The target is a DUF600 domain-containing protein from Sphingobacterium, possibly just one domain of it.

Target sequence: MKTIDEIYHAIADNIKTVIGEEWGSAELKIETIGTMVSFTGEYADLTMDKKQINVDEFDFQLTFDILELHRITTANESNKWNKATVHLTSAGKFSMEFSWDQRYYDEIDRLSKQ

Starting nanobody, numbered sequentially along the chain: DVQLVESGGGSVQAGGSLRLSCAASGRTFSTKYMAWFRQAPGKEREFVVAISVSSGKPSYADSVKGRFTISVDNAKDTVYLQMNSLKPEDTAVYYCAALSHRTVDANDPSYWGLGTQVTVSS

Predicted complex (target, then binder):
């Protein structure tokens, strides 16, 4: 089982590996409910042009790392989240912000009871 | 809809090899990954390997790294799993999957085949 720090490194490594060109900053949005994980992201190249991160090329193991992160960080139920945003610079500055989107939760919950 | 047919399962002694095949047929939808999962009796279905359709990059579960190899024959729309150095704990029904999303829900039948039995005796 990975630690939180190991998971953060895995996220950063996947972003760096997939971009494949010189870049300045990247943003990765993560959504997870139940057993589903989805990624969307973009980065700025050195000319500040925004490009999409090809998230389909992430190591598939990252999916399980996100589910583990969610398990660890929500164990006490006071820290619930279903969305996260990662900020990474090419210099290695990493941050991750967690949030709860109630409309997203309610929609998935409604669909799961159909 | 895509139909997935697994084949190549069977019985083999520990240390042996098997090669599984997964033939895709029917209507094609947007598939991003081809994957193998397995389920042993009384256990939950577990991830074995996935391969990105666009890049061909494989991702293996730690329990099979160095022993299993996934490959694709695009001309035949077929995915293979070469399983070497088989152990009794590899005994399971092996399922092929065509995935459009990163999901681990083994109870969603819309993208699974019927499975092929692999039995490894000691």
């Amino acid at each position: 089982m990975k630690t939180i720090d190991e998971i953060y490194h895995a996220i950063a490594d996947n972003i760096k590996t997939v971009i494949g060109e010189e870049w300045g900053s990247a943003e990765l949005k993560i959504e997870t409910i139940g057993t589903m994980v989805s990624f969307t992201g973009e980065y700025a190249d050195l000319t500040m042009d925004k490009k999409q991160i090809n998230v389909d090329e992430f190591d598939f193991q990252l999916t399980f790392d996100i589910l583990e992160l969610h398990r660890i960080t929500t164990a006490n139920e006071s820290n619930k989240w279903n969305k996260a945003t990662v900020h990474l610079t090419s210099a290695g500055k990493f941050s991750m912000e967690f949030s709860w989107d109630q409309r997203y939760y309610d929609e998935i919950d409604r669909l799961s009871k159909q | 809809d895509v139909q997935l047919v697994e084949s190549g399962g069977g019985s083999v002694q520990a240390g042996g090899s098997l090669r599984l095949s997964c033939a895709a047929s029917g209507r094609t939808f947007s598939t991003k990954y081809m994957a193998w999962f397995r389920q042993a009796p009384g256990k939950e279905r577990e991830f074995v390997v996935a391969i990105s359709v666009s890049s061909g990059k494989p991702s293996y579960a730690d329990s099979v790294k160095g022993r299993f190899t996934i490959s694709v024959d695009n001309a035949k729309d077929t995915v293979y799993l070469q399983m070497n150095s088989l152990k009794p704990e590899d005994t399971a029904v092996y399922y092929c999957a065509a995935l459009s999303h990163r999901t681990v829900d083994a109870n969603d039948p819309s993208y699974w085949g019927l499975g092929t039995q692999v039995t490894v005796s000691s």

None of these binders has been made or tested; all structures and binding effects are predictions.

The first round combines S59T in the binder's CDR2 with L99D, T103S and V104Y in CDR3. S59 hydrogen-bonds to target D59 and F60, L99 packs on F60, and T103 grazes T35. V104 pairs backbones with target T35 and lies against F64 and L67. Together the mutations weaken predicted binding. No reliable pose emerges, though a charge beside the ring of target F60 is plausibly unfavorable.

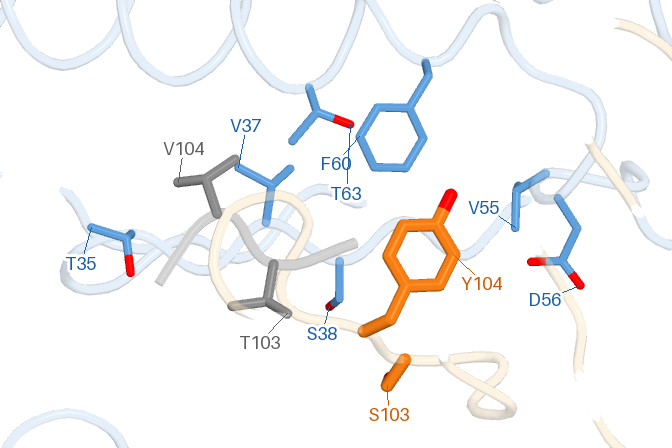
V104Y and T103S overlaid on the earlier pose near target T35, F60 and T63, with old side chains gray, new ones orange and target residues blue. In every panel, a dashed line is a polar contact in that particular model; the description keeps to bonds found in a majority of the models.

Next come K32M, S52Y, S59D and V104I. K32, in CDR1, forms a salt bridge with target D56, S52 has no steady partner, and S59 and V104 sit as before. Predicted affinity worsens. The pose is again uncertain, but removing a positive charge and adding a negative one may suit the target's acidic D56, E57 and D59 poorly.

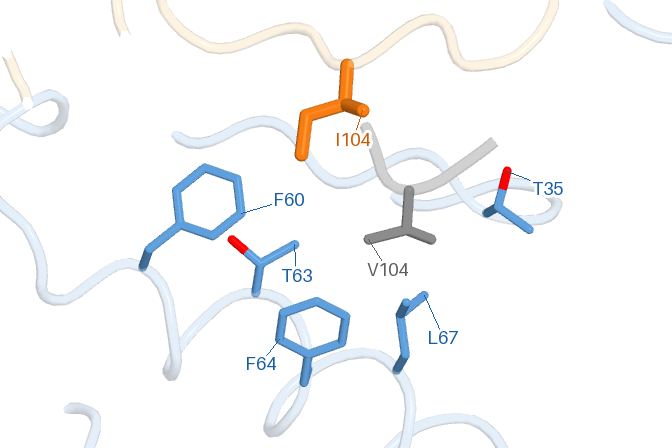
V104I overlaid on the earlier pose near target T35, F64 and L67.

Round three tries S52N, L99Y, T103V and A106V. Of the old residues, L99 contacts target F60, T103 brushes T35, and S52 and A106 hold nothing steadily. The variant shows greatly improved predicted binding and becomes the working design. In a shifted pose, N52 hydrogen-bonds to the backbone of target E57 and F58, Y99 meets F60, and V103 rests on M36. V106 takes over the T35 backbone pairing and F64 contact from V104, which now pairs with target V37. Binder Y33 also gains a bond to the F58 backbone. The gain probably reflects added backbone bonding and nonpolar contact, though no single mutation can be credited.

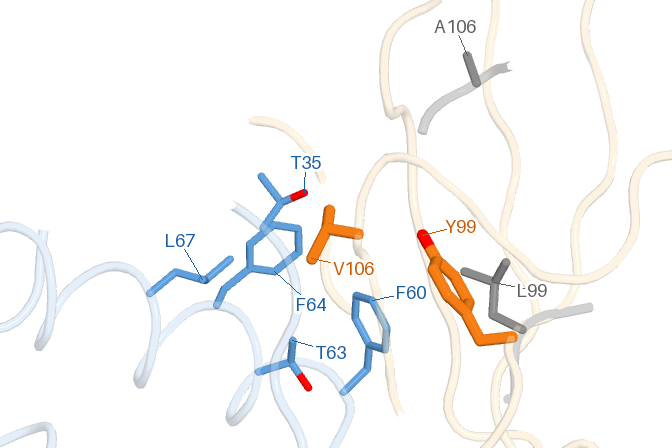
A106V and L99Y near target T35, F60 and F64, with the old binder overlaid on the new pose.

S55L, V104I, D105E and V106I follow. S55 skims target D59, V104 packs on F60 and T63, D105 hydrogen-bonds to T35 and touches M36, and V106 lies on F64. With these in place, the binder is predicted to underperform the working design. I104 keeps its contacts and I106 reaches target T63 and L67, but E105 loses M36 and I106 loses the T35 backbone pairing. Larger side chains may disturb the loop's fit.

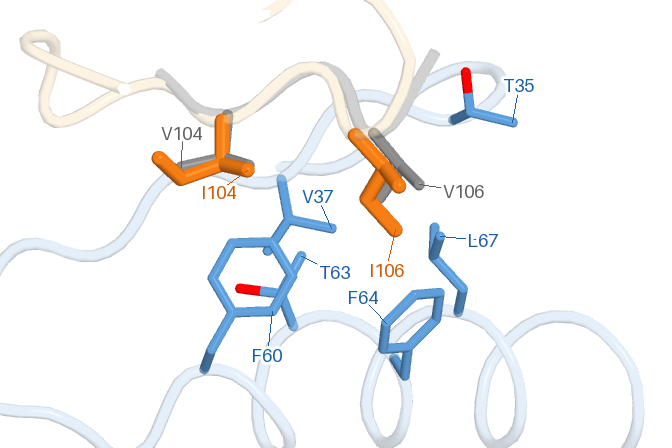
V104I and V106I near target T35, V37, F60 and F64.

Round five makes S30D and Y33I in CDR1. S30 has no lasting contact, while Y33 bonds to the backbone of target F58 and packs on F60. The pair sharply weakens predicted binding. D30 stays unengaged, and I33 keeps only F60, so the missing hydroxyl bond is a likely cost.

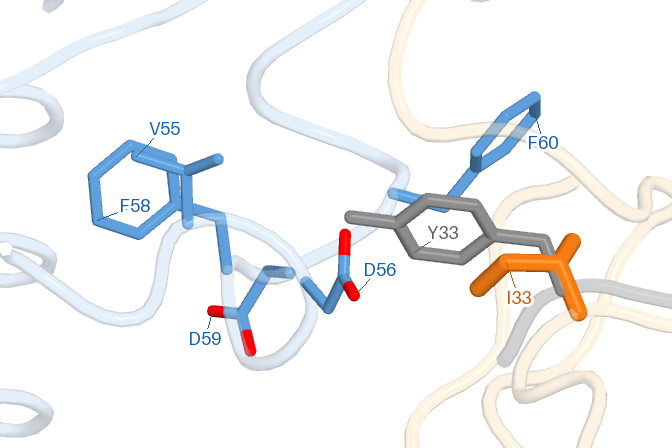
Y33I near target F58 and F60.

T31I and N107A replace a CDR1 residue with no steady contact and a CDR3 residue that grazes target T35. Predicted affinity improves greatly, and both join the working design. I31 finds no partner, but A107 settles on target T35, V106 adds T35 and F60, and K32's salt bridge moves from E57 to D56. A small side chain at 107 may let the loop sit closer, although I31 could contribute indirectly.

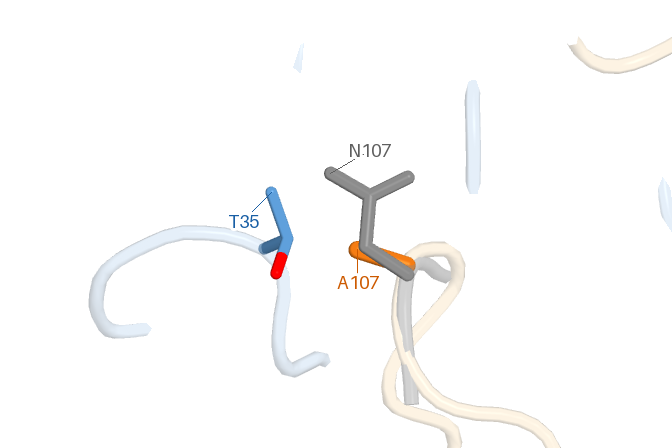
N107A beside target T35.

Round seven changes CDR3 with V103F, V104R, V106Y and A107S. V103 lies on target M36 and S38, V104 on F60, V106 on T35 and the helix from F60 to L67, and A107 on T35. The variant shows much reduced predicted binding. F103 moves to target F60 and T63, which Y106 gives up, while R104 and S107 hydrogen-bond to S38 and T35. Binder N52 loses its bonds to the target backbone. The bulkier loop probably fits less well.

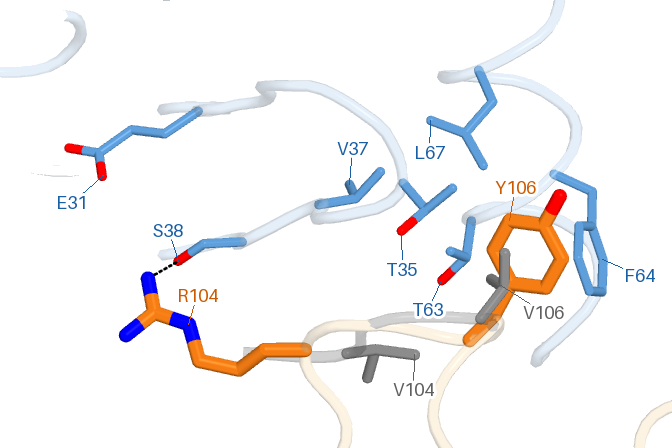
V106Y and V104R near target T35, S38, F64 and L67.

The next round brings Y33F, S54N, Y99I and D105S. Both tyrosines touch target F60, with Y33 also bonding to F58; S54 brushes E57, and D105 holds T35 and M36. The binder is predicted to fall far behind the working design. F33 and I99 still reach target F60, but F33 cannot make the F58 bond, S105 drops M36, and N54 of the binder is unengaged. This hints that a ring alone is insufficient at 33.

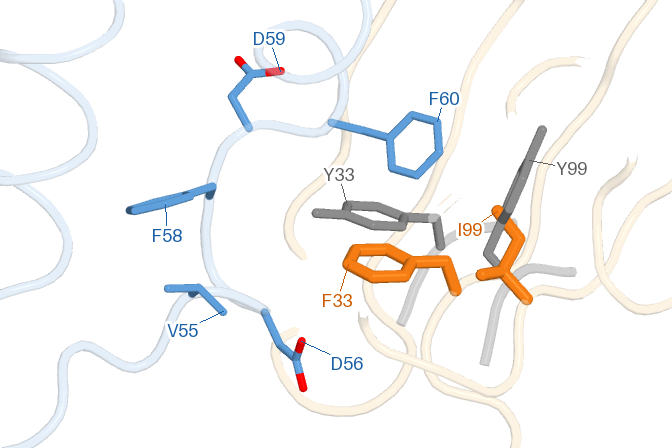
Y33F and Y99I near target D56, F58 and F60.

Round nine tries Y33R, K57F, V104E and D105H. K57 forms a salt bridge with target D59, Y33 holds F58 and F60, V104 holds V37 and F60, and D105 holds T35 and M36. The set greatly weakens predicted binding. The pose shifts, with H105 taking the V37 backbone pairing and E104 landing against target D56. Lost salt bridges from binder K32 and K57, along with adjacent like charges, may explain the drop.

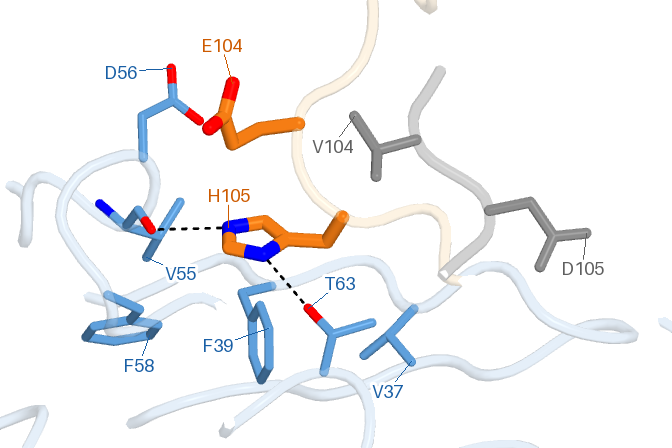
D105H and V104E near target V37, D56 and T63, with the old binder overlaid on the new pose.

S54R and Y99F alter a residue skimming target E57 and one packed on F60. Predicted affinity improves, and the working design takes both. R54 only grazes target N54 and E57, and F99 stays on F60. The contacts explain little, though position 99 evidently does not need a hydroxyl for this packing.

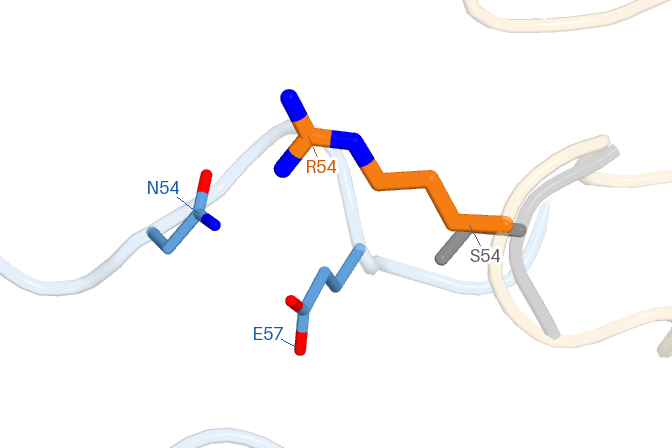
S54R near target N54 and E57.

Round eleven pairs D105S with V106H. Both old residues hydrogen-bond to target T35; D105 also touches M36, and V106 touches F64 and L67. The variant shows far poorer predicted binding. Its pose cannot be placed reliably, but a polar histidine may be ill suited to the nonpolar helix face.

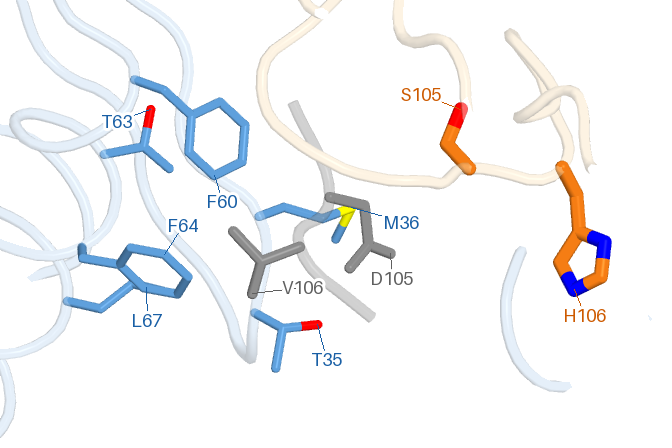
V106H and D105S overlaid on the earlier pose near target T35, M36, F64 and L67.

Y33L and R54K replace the tyrosine on target F58 and F60 and the arginine near E57. The binder is predicted to trail the working design badly. L33 retains only F60, K54 has no steady partner, and binder N52 leaves the backbone of target E57 and F58. The tyrosine may help position CDR2 as well as making its own bond.

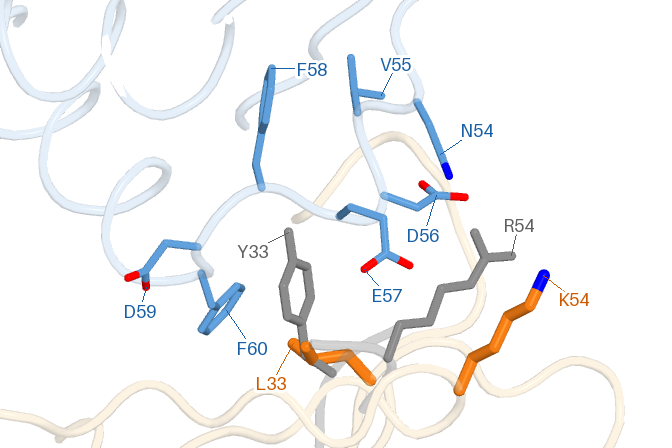
Y33L and R54K near target E57, F58 and F60.

Round thirteen combines Y33V, R102K, V106I and A107L. Y33 holds target F58 and F60, R102 hydrogen-bonds to S38, V106 spans T35, F64 and L67, and A107 touches T35. These mutations strongly weaken predicted binding. I106 and L107 preserve the old contacts, but V33 loses F58, K102 loses S38, and K32 leaves target D56. The missing polar links are the likelier cause.

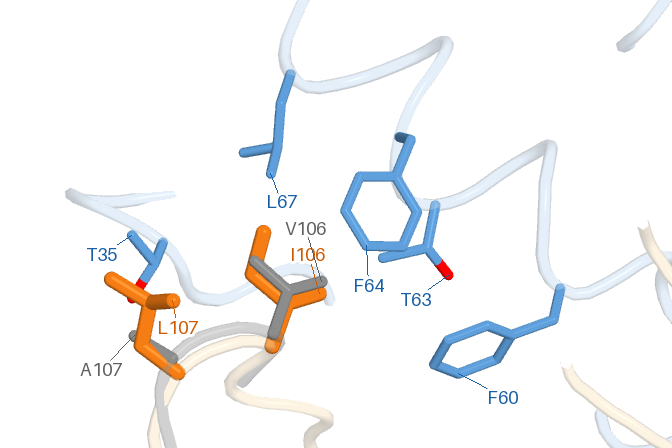
V106I and A107L near target T35, F64 and L67.

F99L and D105W change the ring on target F60 and the aspartate on T35 and M36. Predicted affinity worsens greatly. L99 still touches F60 and W105 stays by T35, but the M36 contact goes and the pose shifts, taking Y33 and N52 off target F58. Either the smaller residue at 99 or the bulk at 105 could be responsible.

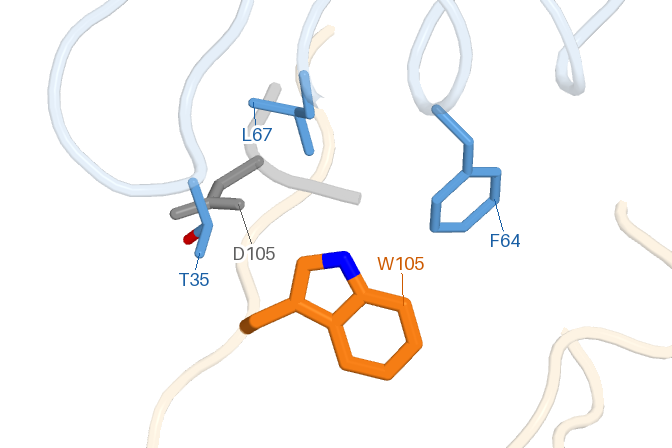
D105W near target T35, F64 and L67, with the old binder overlaid on the new pose.

Round fifteen makes N52S and R54S in CDR2. N52 bonds to the backbone of target D56, E57 and F58, while R54 is only loosely engaged. The variant shows essentially unchanged predicted binding, and the working design stays as it is. Both serines bond to the D56 backbone, and binder S55 picks up that of E57. Small polar residues seem able to compensate for one another here.

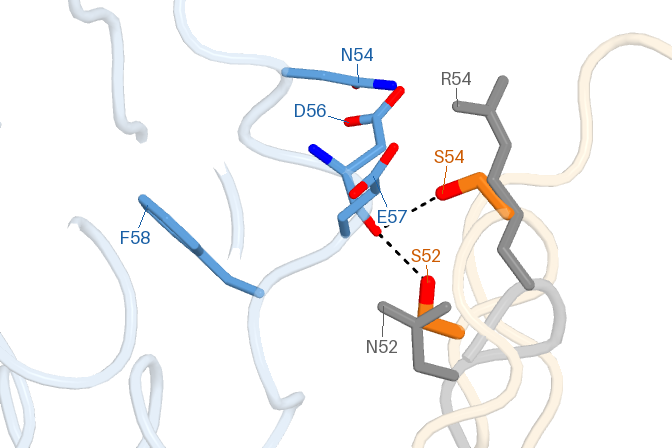
N52S and R54S near target D56, E57 and F58.

Next are F99L and V104G. Both old residues pack on target F60, and V104 also touches T63 and pairs with V37. The binder is predicted to do far worse than the working design. L99 keeps F60, but G104 pairs with target T35 in a shifted pose, and Y33 and N52 lose F58. Less nonpolar cover for F60 and a more flexible loop are plausible causes.

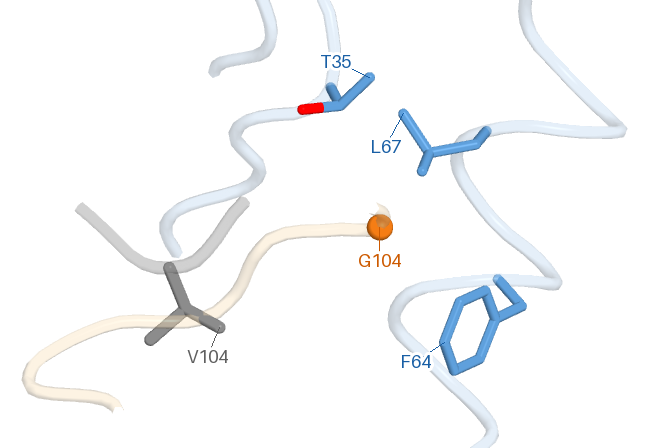
V104G near target T35, F64 and L67, with the old binder overlaid on the new pose.

Round seventeen tries V103Y and D105M. V103 rests on target M36 and S38, and D105 on T35 and M36. The two markedly weaken predicted binding. Y103 adds target V37 and M105 keeps the packing, but the hydrogen bond from 105 to T35 disappears. Extra bulk apparently cannot replace that bond and may itself crowd the strand.

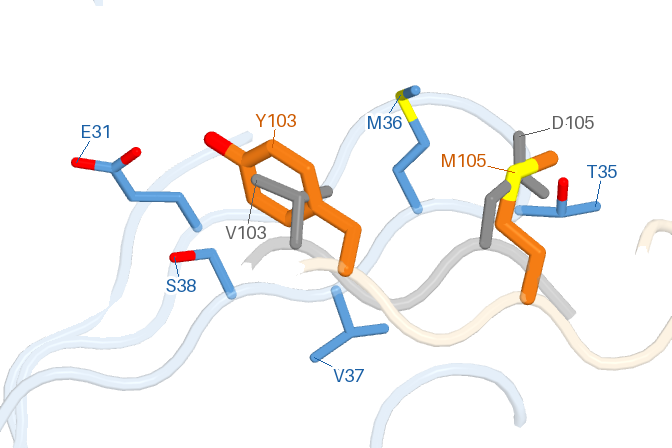
V103Y and D105M near target T35, M36, V37 and S38.

Y33R and A107S replace the tyrosine on target F58 and F60 and the alanine on T35. Predicted affinity worsens greatly. R33 bonds to the backbone of target D56 and S107 bonds to T35, yet positions 33 and 52 both lose F58. The new bonds seem a poor exchange for the tyrosine's anchoring.

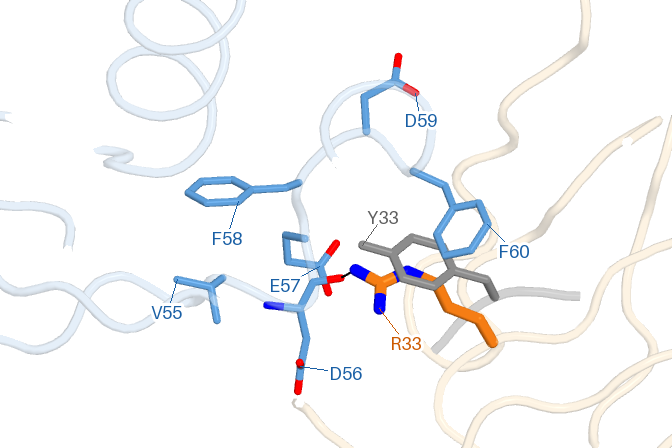
Y33R near target D56, F58 and F60.

Round nineteen makes A50I in CDR2 and V104T. Both old residues touch target F60, and V104 also holds V37 and T63. The variant shows much weaker predicted binding. I50 stays on F60, while T104 keeps only the V37 backbone pairing. The pose shifts, breaking the bonds from K32 to target D56 and from Y33 to F58. Crowding at 50 or polarity at 104 may spoil the pocket around F60.

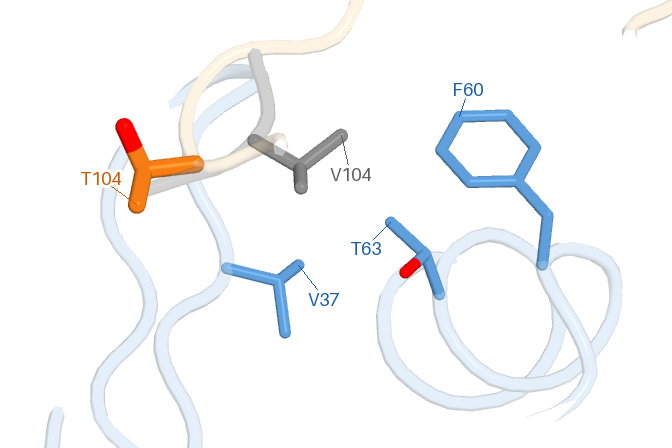
V104T near target V37, F60 and T63.

The best design overall comes from round ten and carries T31I, S52N, S54R, L99F, T103V, A106V and N107A. It has a confident modelled interface and is predicted to bind far better than the starting nanobody.

Final sequence: DVQLVESGGGSVQAGGSLRLSCAASGRTFSIKYMAWFRQAPGKEREFVVAINVRSGKPSYADSVKGRFTISVDNAKDTVYLQMNSLKPEDTAVYYCAAFSHRVVDVADPSYWGLGTQVTVSS

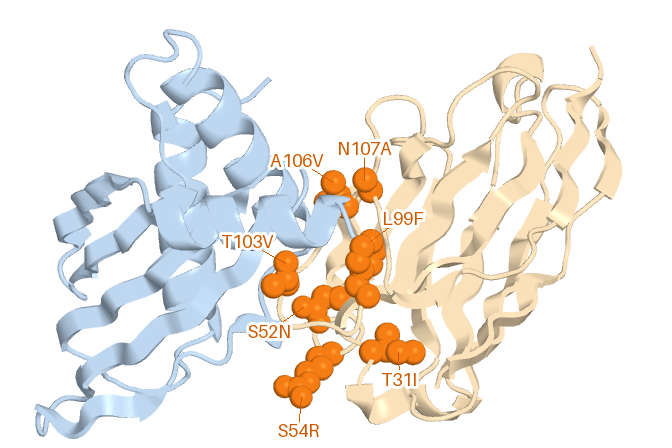
The final complex, with the target pale blue, the binder pale orange and side chains that differ from the start as orange spheres.

The predictions favor a binder that surrounds target F60 with Y33, framework F47, a small A50, an aromatic residue at 99 and V104. Along target T35 to S38, they favor compact valines at 103, 104 and 106, with the last two pairing backbones with the target and V106 also covering F64 and L67. R102 bonds to target S38, D105 both bonds to T35 and touches M36, and alanine suits 107. The target's acidic stretch from D56 to D59 is met by binder K32 and K57, the Y33 hydroxyl and a small polar residue at 52, while 54 is more tolerant.

The predictions disfavor replacing Y33 or D105, enlarging residues 103 to 107, and putting polar residues or glycine at 104 or polar residues at 106. Since mutations always come in groups, these preferences are inferred from recurring patterns.